A methionine on one strand of the target, an ABM domain-containing protein, draws several antibody side chains around it, in a site that also takes in helices and loops.

Target: MTFANVGTLGVKPGHRDEVVAILTRRSTDLDGAGCLSYEVGVSDEHPDTVFVSELWVSAEAHQSSLQLASVQSAIKEAMPLLSGEMGGNRFEVVGSPLRN

Starting antibody Fv: VH: QVQLVQSGAEVKKPGASVKVSCKASGYTFLSHYINWVRQAPGQGLEWMGWIDPEDGEPDYAQKVQGRVTMTADTSTSTAYMDLRSLRSDDTAVYYCARSAEWNFRIFINVWGQGTTVTVSS VL: DIVMTQTPLSLSVTPGQPASISCKSSQSLLYNDIFTFLYWYLQKPGQPPQLLIYEISNRKSGVPDRFSGSGSGTDFTLKISRVEAEDVGIYYCMQSLNGRLTFGQGTKVEIK

The two are predicted to dock like this:
Amino acid sequence: MTFANVGTLGVKPGHRDEVVAILTRRSTDLDGAGCLSYEVGVSDEHPDTVFVSELWVSAEAHQSSLQLASVQSAIKEAMPLLSGEMGGNRFEVVGSPLRN
Amino acid sequence: QVQLVQSGAEVKKPGASVKVSCKASGYTFLSHYINWVRQAPGQGLEWMGWIDPEDGEPDYAQKVQGRVTMTADTSTSTAYMDLRSLRSDDTAVYYCARSAEWNFRIFINVWGQGTTVTVSS
Amino acid sequence: DIVMTQTPLSLSVTPGQPASISCKSSQSLLYNDIFTFLYWYLQKPGQPPQLLIYEISNRKSGVPDRFSGSGSGTDFTLKISRVEAEDVGIYYCMQSLNGRLTFGQGTKVEIK
């Protein structure tokens, strides 16, 4: 079942661009790990927030991706730049108006 | 700004029930678990459980299992904790507390002001 | 349940001097070989607890850099390089490894 992980990461003031740069690094590891999309976003209305939207072929694929060196490195570099505000939801995808 | 505002102090007799409310504001209520943590006088913090407001599913600490019901009302962004069959050792300050979560890391990052519940005969 | 043990339970510190608090868990808090689900909270007198440090060493926004966390596996330490009057309160470590939270007993820090 396709799995979604959608959330927000609070960043320390002045560090949003740095966190975005870390999370948007090109990664060939994700293609083979079952990641279907990985979007990193910003909003002028939320200057200290980074938005993340992920789709995975399964919840297991997402959990296993945390063993990838590229994922671990990105998380390790980002963590000290985060404010401690984090939120979001994980859910199973039950359909799409763009697919059968 | 993120806030959790709890209902006022309660005085109850043993065997009664208490229902504490926790109104959330300043964030997307459905995106965060709400925990309940209590602190008896002069004692440390004790986790009682949490509820996921999105699907209404709670997970309770073993010590209070069977006596507690945690609920969430999404239309009012309010979480509730109902503790039944009160005993004198349930006398405590009860906190609601919002979790943060990213990639399986879950921790409390916002606390309510606390609600004092006194159970005495 | 994972048991969290703090030492000392009480600490009197001269202003401007360092303080150190130990926290030990009954099992390793390491997850996926890199993440450690260990957190520090401060409860100032008459206030609810507040988060200081998440995942061993990461300060929450607004927490002064005189607070630092360290450790690994089962052994963790919170240090305050120079204790100030506003640092008085009860410090708790907390773990969330299995989604069920447990706190240490607390360490009361006072100014002498």

HC and LC mark the binder's heavy and light chains, each numbered sequentially; residues without a chain label are the target's. That methionine, M86, initially meets HC A100, HC W102, HC F107 and LC Y54. Each trial mutates the template, the best design so far. All structures and binding effects here come from computation, not measurement.

## Trial 1

Q: LC D33->E: good idea or bad idea for binding?

A: Neither, really. Predicted binding holds steady, and the template stays. Neither acid keeps a steady hold on the target.

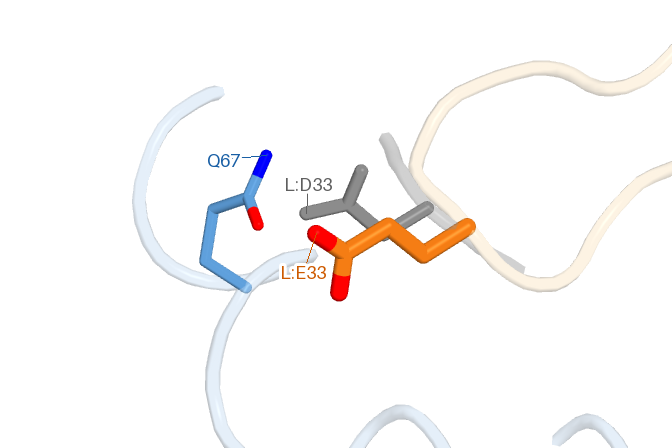
LC D33->E with target Q67, showing the old side chain in gray, the new in orange and the target in blue. In every panel, a dashed line is a polar contact in that particular model; only those that persist from model to model count as bonds in the text.

## Trial 2

Q: Does HC E54->Q / LC F35->Y improve, impair or maintain binding?

A: It likely improves it, and becomes the template. The glutamine keeps the hydrogen bond to N89, packs against it and also bonds to R90's backbone. The tyrosine stays against I75 and trades L66 packing for a bond to that residue's backbone. Either new hydrogen-bond donor could be responsible.

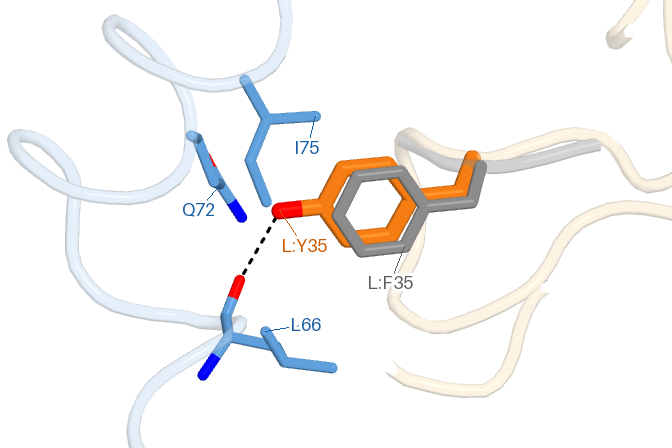
LC F35->Y with target L66, Q72 and I75.

## Trial 3

Q: Is HC L30->T / LC K60->L bad news for binding?

A: Yes, predicted binding falls sharply. In the template, HC L30's backbone bonds to N89, while LC K60 only grazes S83. The variant cannot be placed reliably, leaving the cause unclear.

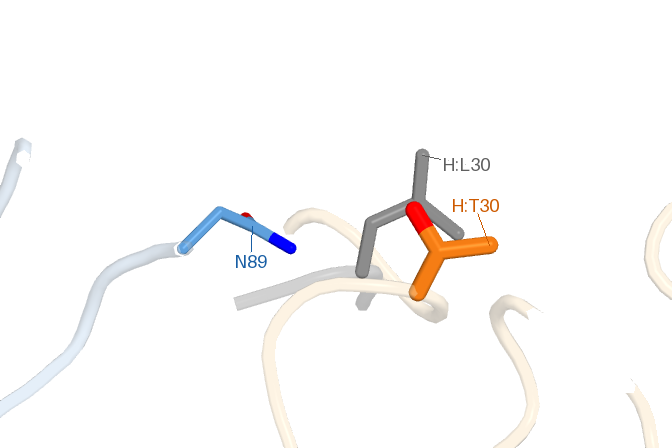
HC L30->T with target N89.

## Trial 4

Q: Suppose HC N103->G is introduced. What happens to binding?

A: It probably weakens greatly. The asparagine bonds to H62 and rests against L66; with glycine, no dependable complex emerges. Losing the side chain may leave a gap and loosen CDR-H3.

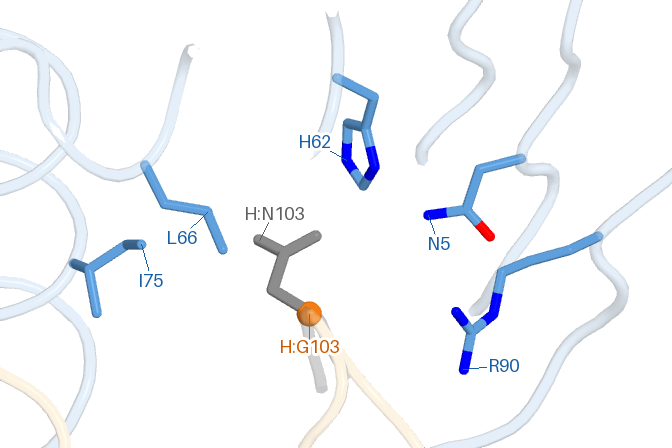
HC N103->G with target H62, L66 and I75.

## Trial 5

Q: What verdict would you give HC N109->P / LC Y35->F?

A: Very unfavorable; predicted binding plunges, and the docking is uncertain. The replaced side chains supply hydrogen bonds, HC N109 to G84 and E85, and LC Y35 to L66. Since the starting design accommodates the phenylalanine, proline is the likelier culprit, though it is not tested alone.

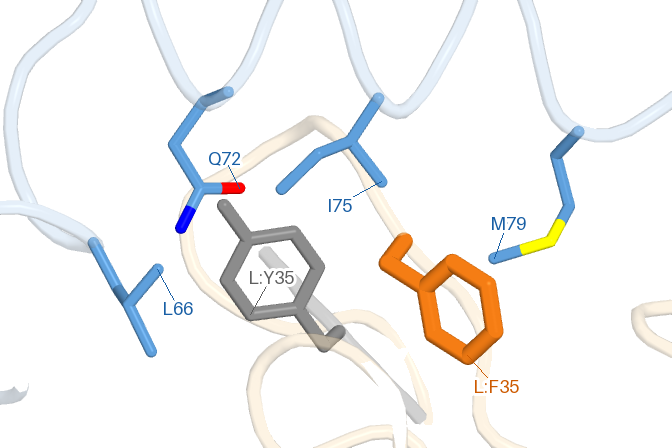
LC Y35->F with target L66, Q72, I75 and M79.

## Trial 6

Q: Rank LC Y54->M against the template: which binds more strongly?

A: The variant is predicted to be far stronger, and becomes the template. This framework tyrosine lies against M79, L82 and G84 and bonds to the backbones of the first two; methionine touches only G84. Lost contacts do not explain a gain, though a slimmer, flexible side chain may relieve crowding.

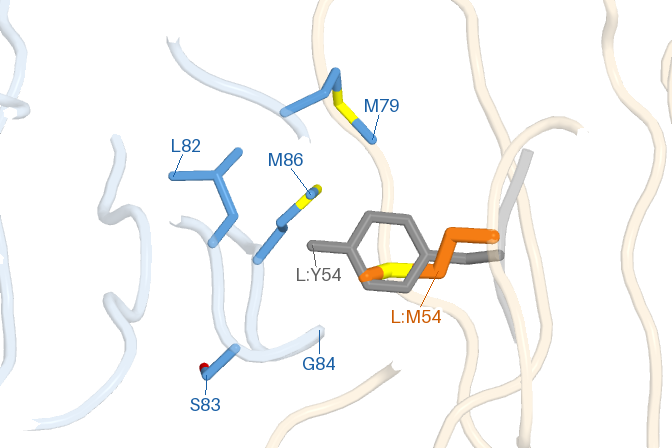
LC Y54->M with target M79, L82 and G84.

## Trial 7

Q: HC N103->Y / LC Y35->H: good idea or bad?

A: Bad idea; predicted binding drops steeply. HC Y103 reaches V71 but loses the H62 hydrogen bond, while LC H35 keeps I75 and lets go of L66. HC H32 also loses its bond to M86, suggesting a shifted fit.

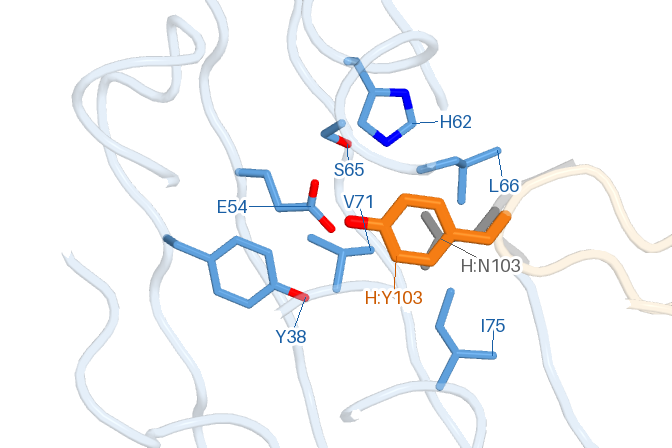
HC N103->Y with target H62, L66, V71 and I75.

## Trial 8

Q: Does LC I34->V / LC Y35->F improve, impair or maintain binding?

A: It likely improves it, and both mutations enter the template. The valine stays against Q72, and its backbone gains a bond to K76. The phenylalanine leaves L66 to lie along Q72, I75 and K76. Together they may seat CDR-L1 better on this helix.

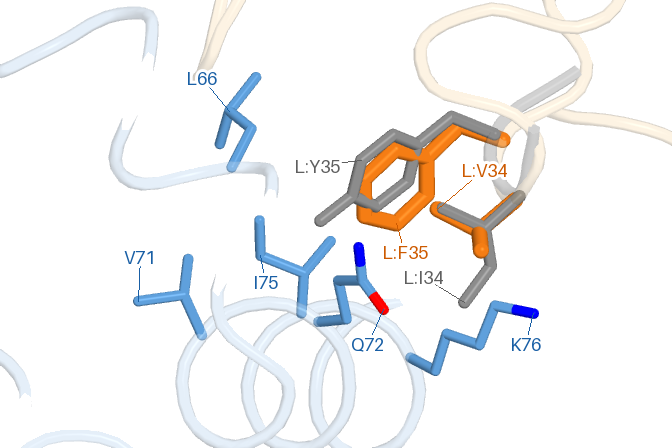
LC I34->V / LC Y35->F with target L66, Q72, I75 and K76.

## Trial 9

Q: Is HC F104->R bad news for binding?

A: No, the prediction is neither good nor bad, so the template stays. The ring covers H62, Q63 and L66, whereas arginine merely brushes L66. The contacts do not explain why this costs so little.

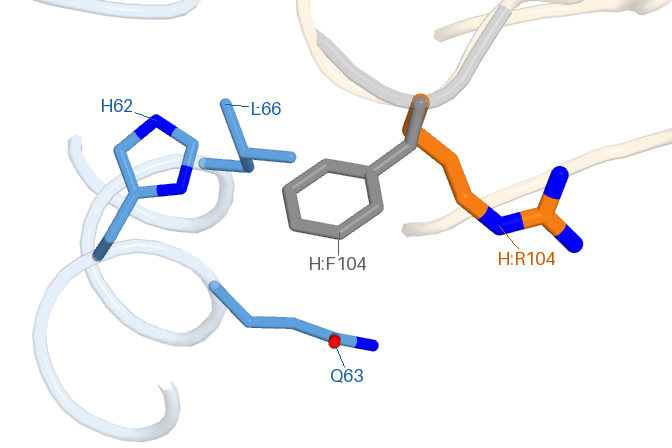
HC F104->R with target H62, Q63 and L66.

## Trial 10

Q: Suppose the binder carries HC F104->L / LC V34->K. What happens to binding?

A: It probably weakens. Leucine retains only L66, and lysine keeps Q72 but loses the backbone bond to K76. Since Trial 9 tolerates losing the ring, suspicion leans toward the lysine, whose charge may repel K76.

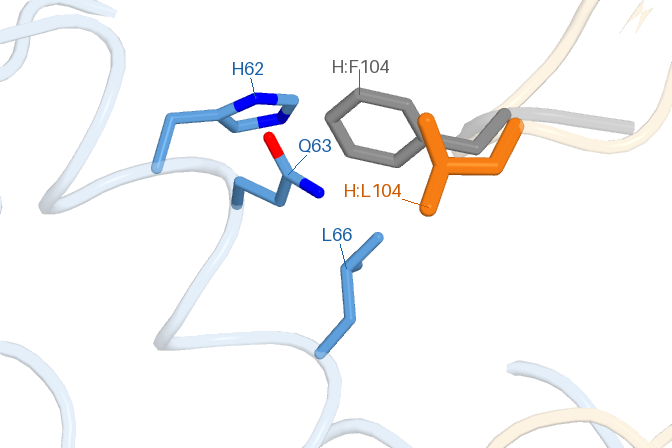
HC F104->L with target H62, Q63 and L66.

## Trial 11

Q: What is your verdict on HC E101->Y / HC N103->G?

A: Unfavorable; computed binding goes far down. Tyrosine replaces the R90 salt bridge with a hydrogen bond and packing, and adds a backbone bond to G88. Glycine gives up H62, L66 and I75 and, judging by Trial 4, could account for the loss alone.

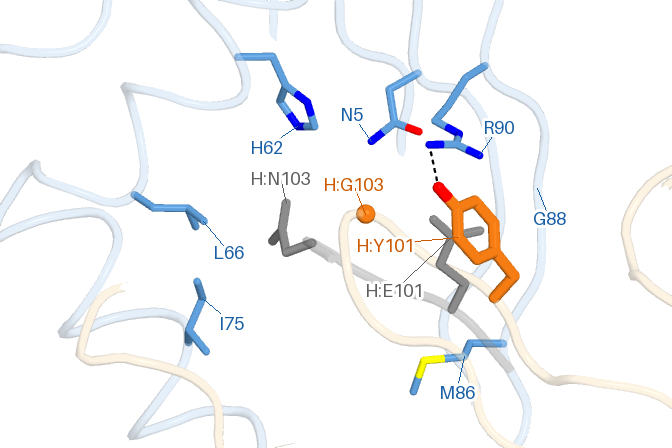
HC E101->Y / HC N103->G with target H62, L66, M86 and R90.

## Trial 12

Q: Which binds more strongly, HC R98->Y / LC N32->H or the template?

A: The template, by a wide predicted margin. Histidine sits more firmly against L66 and Q67, but tyrosine forfeits the E85 salt bridge, and HC bonds to G88, N89 and R90 are lost. A new bridge from LC K60 to E85 apparently cannot compensate.

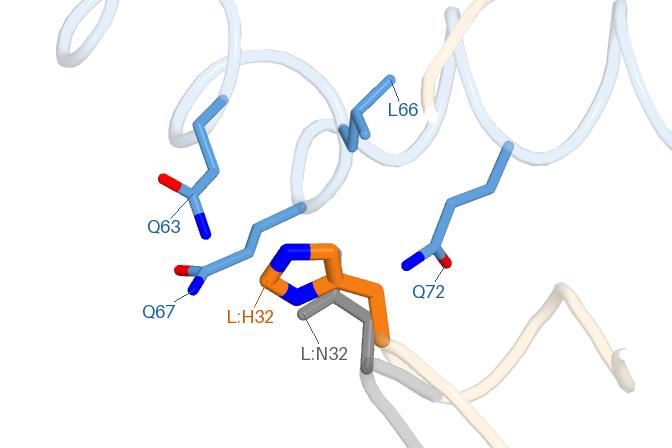
LC N32->H with target Q63, L66, Q67 and Q72.

## Trial 13

Q: HC E101->Y / LC S61->T: good idea or bad?

A: Neither; modelled binding holds steady, and the template stays. The backbone bonds to M86 and S83 survive. Tyrosine packs against R90, perhaps offsetting the lost salt bridge.

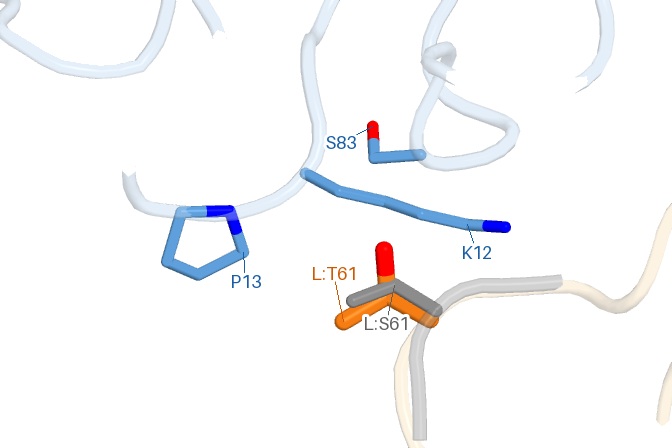
LC S61->T with target K12, P13 and S83.

## Trial 14

Q: Does HC R98->K / LC F35->W improve, impair or maintain binding?

A: It likely impairs it severely, and no trustworthy bound structure results. Lysine may not reproduce arginine's bridge to E85, or tryptophan may be too bulky against Q72, I75 and K76.

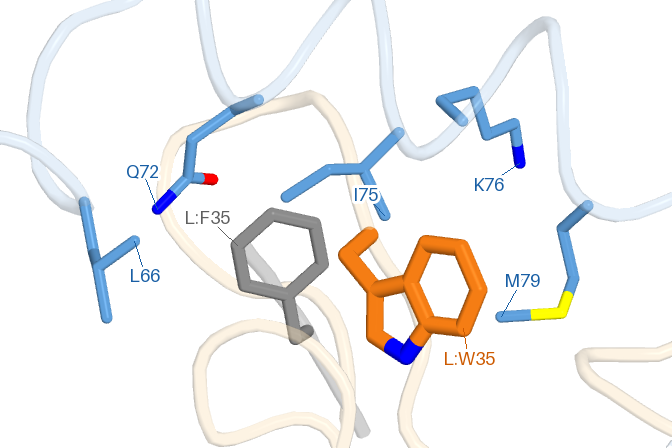
LC F35->W with target Q72, I75 and K76.

## Trial 15

Q: Would LC Y31->V be bad news for binding?

A: No, little change is expected, and the template stays. Tyrosine bonds to Q63 and leans on L66, while valine only skims L66. HC N103 also loses its H62 and L66 contacts, so these seem dispensable here.

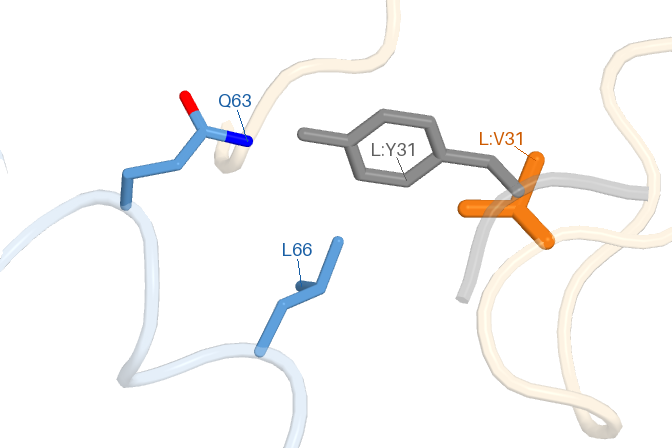
LC Y31->V with target Q63 and L66.

## Trial 16

Q: Suppose HC L30->H / HC R105->Q is introduced. How does binding respond?

A: It probably weakens greatly. Glutamine firms up a faint M79 contact, but histidine loses the backbone bond to N89, and neighboring HC S31 loses its bonds to G88 and N89. CDR-H1 may be peeling off the strand.

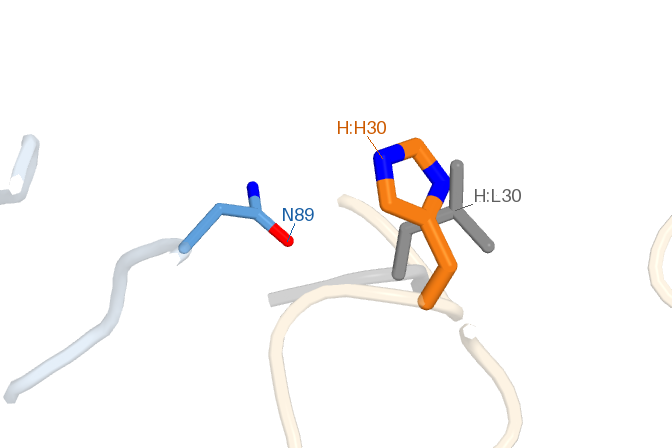
HC L30->H with target N89.

## Trial 17

Q: What verdict does LC S61->Y earn?

A: Neutral; predicted binding is flat, and the template stays. The ring adds contact with K12 and P13, but the preserved backbone bond to S83 may matter more than the side chain.

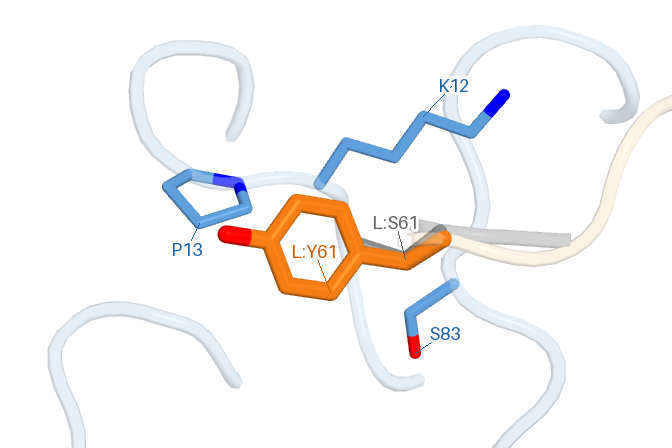
LC S61->Y with target K12, P13 and S83.

## Trial 18

Q: Rank LC N58->I against the template: which binds more strongly?

A: Neither; they are modelled as equivalent, and the template stays. Both side chains rest on M79 and P80, which seem indifferent to the change in polarity.

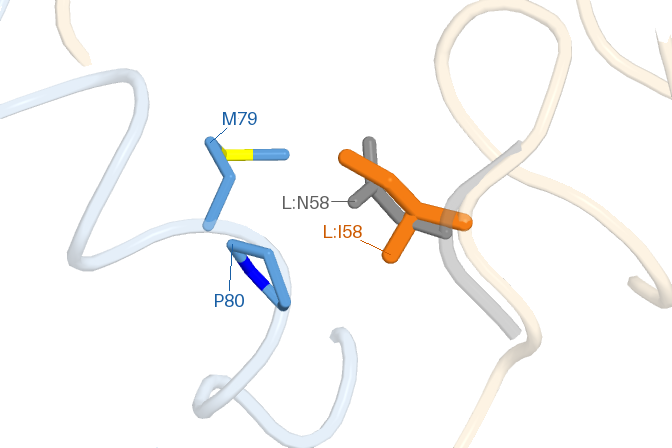
LC N58->I with target M79 and P80.

## What the target wants

The best design comes from Trial 8 and is predicted to bind far better than the start. It carries HC E54->Q / LC I34->V / LC Y54->M, with LC 35 back at phenylalanine.

Final sequence: VH: QVQLVQSGAEVKKPGASVKVSCKASGYTFLSHYINWVRQAPGQGLEWMGWIDPQDGEPDYAQKVQGRVTMTADTSTSTAYMDLRSLRSDDTAVYYCARSAEWNFRIFINVWGQGTTVTVSS VL: DIVMTQTPLSLSVTPGQPASISCKSSQSLLYNDVFTFLYWYLQKPGQPPQLLIMEISNRKSGVPDRFSGSGSGTDFTLKISRVEAEDVGIYYCMQSLNGRLTFGQGTKVEIK

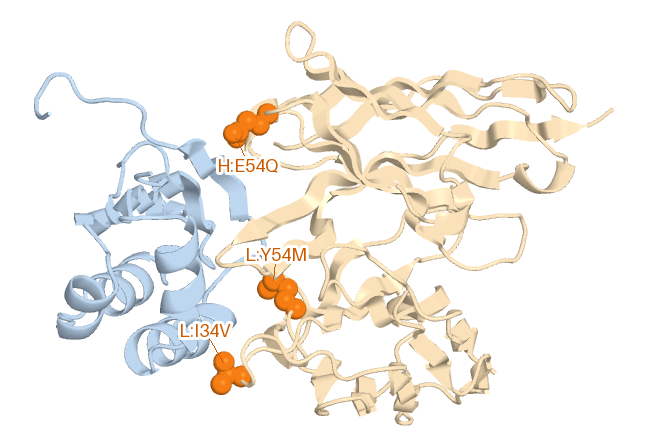
The final complex, with the target pale blue, the binder pale orange and side chains that differ from the start as orange spheres.

The predictions favor a hydrophobic center with polar contacts beside it. HC W102, never mutated here, lies against L9, I75, M79, L82 and M86, supported by HC A100 and HC F107. HC L30, HC S31, HC H32, HC Q54, HC E101 and HC N109 hydrogen-bond along G84 to R90, while arginine at HC 98 pairs with E85.

On the helical side, they favor asparagine at HC 103 and methionine over tyrosine at LC 54. Valine at LC 34 and phenylalanine at LC 35 are favored as a pair. HC 101, HC 104, LC 31, LC 33, LC 58 and LC 61 accept some change without predicted gain.

The clearest thing to avoid is glycine at HC 103. Paired mutations also caution against replacing HC L30 or HC R98, and against tyrosine at HC 103, proline at HC 109, lysine at LC 34, and histidine or tryptophan at LC 35.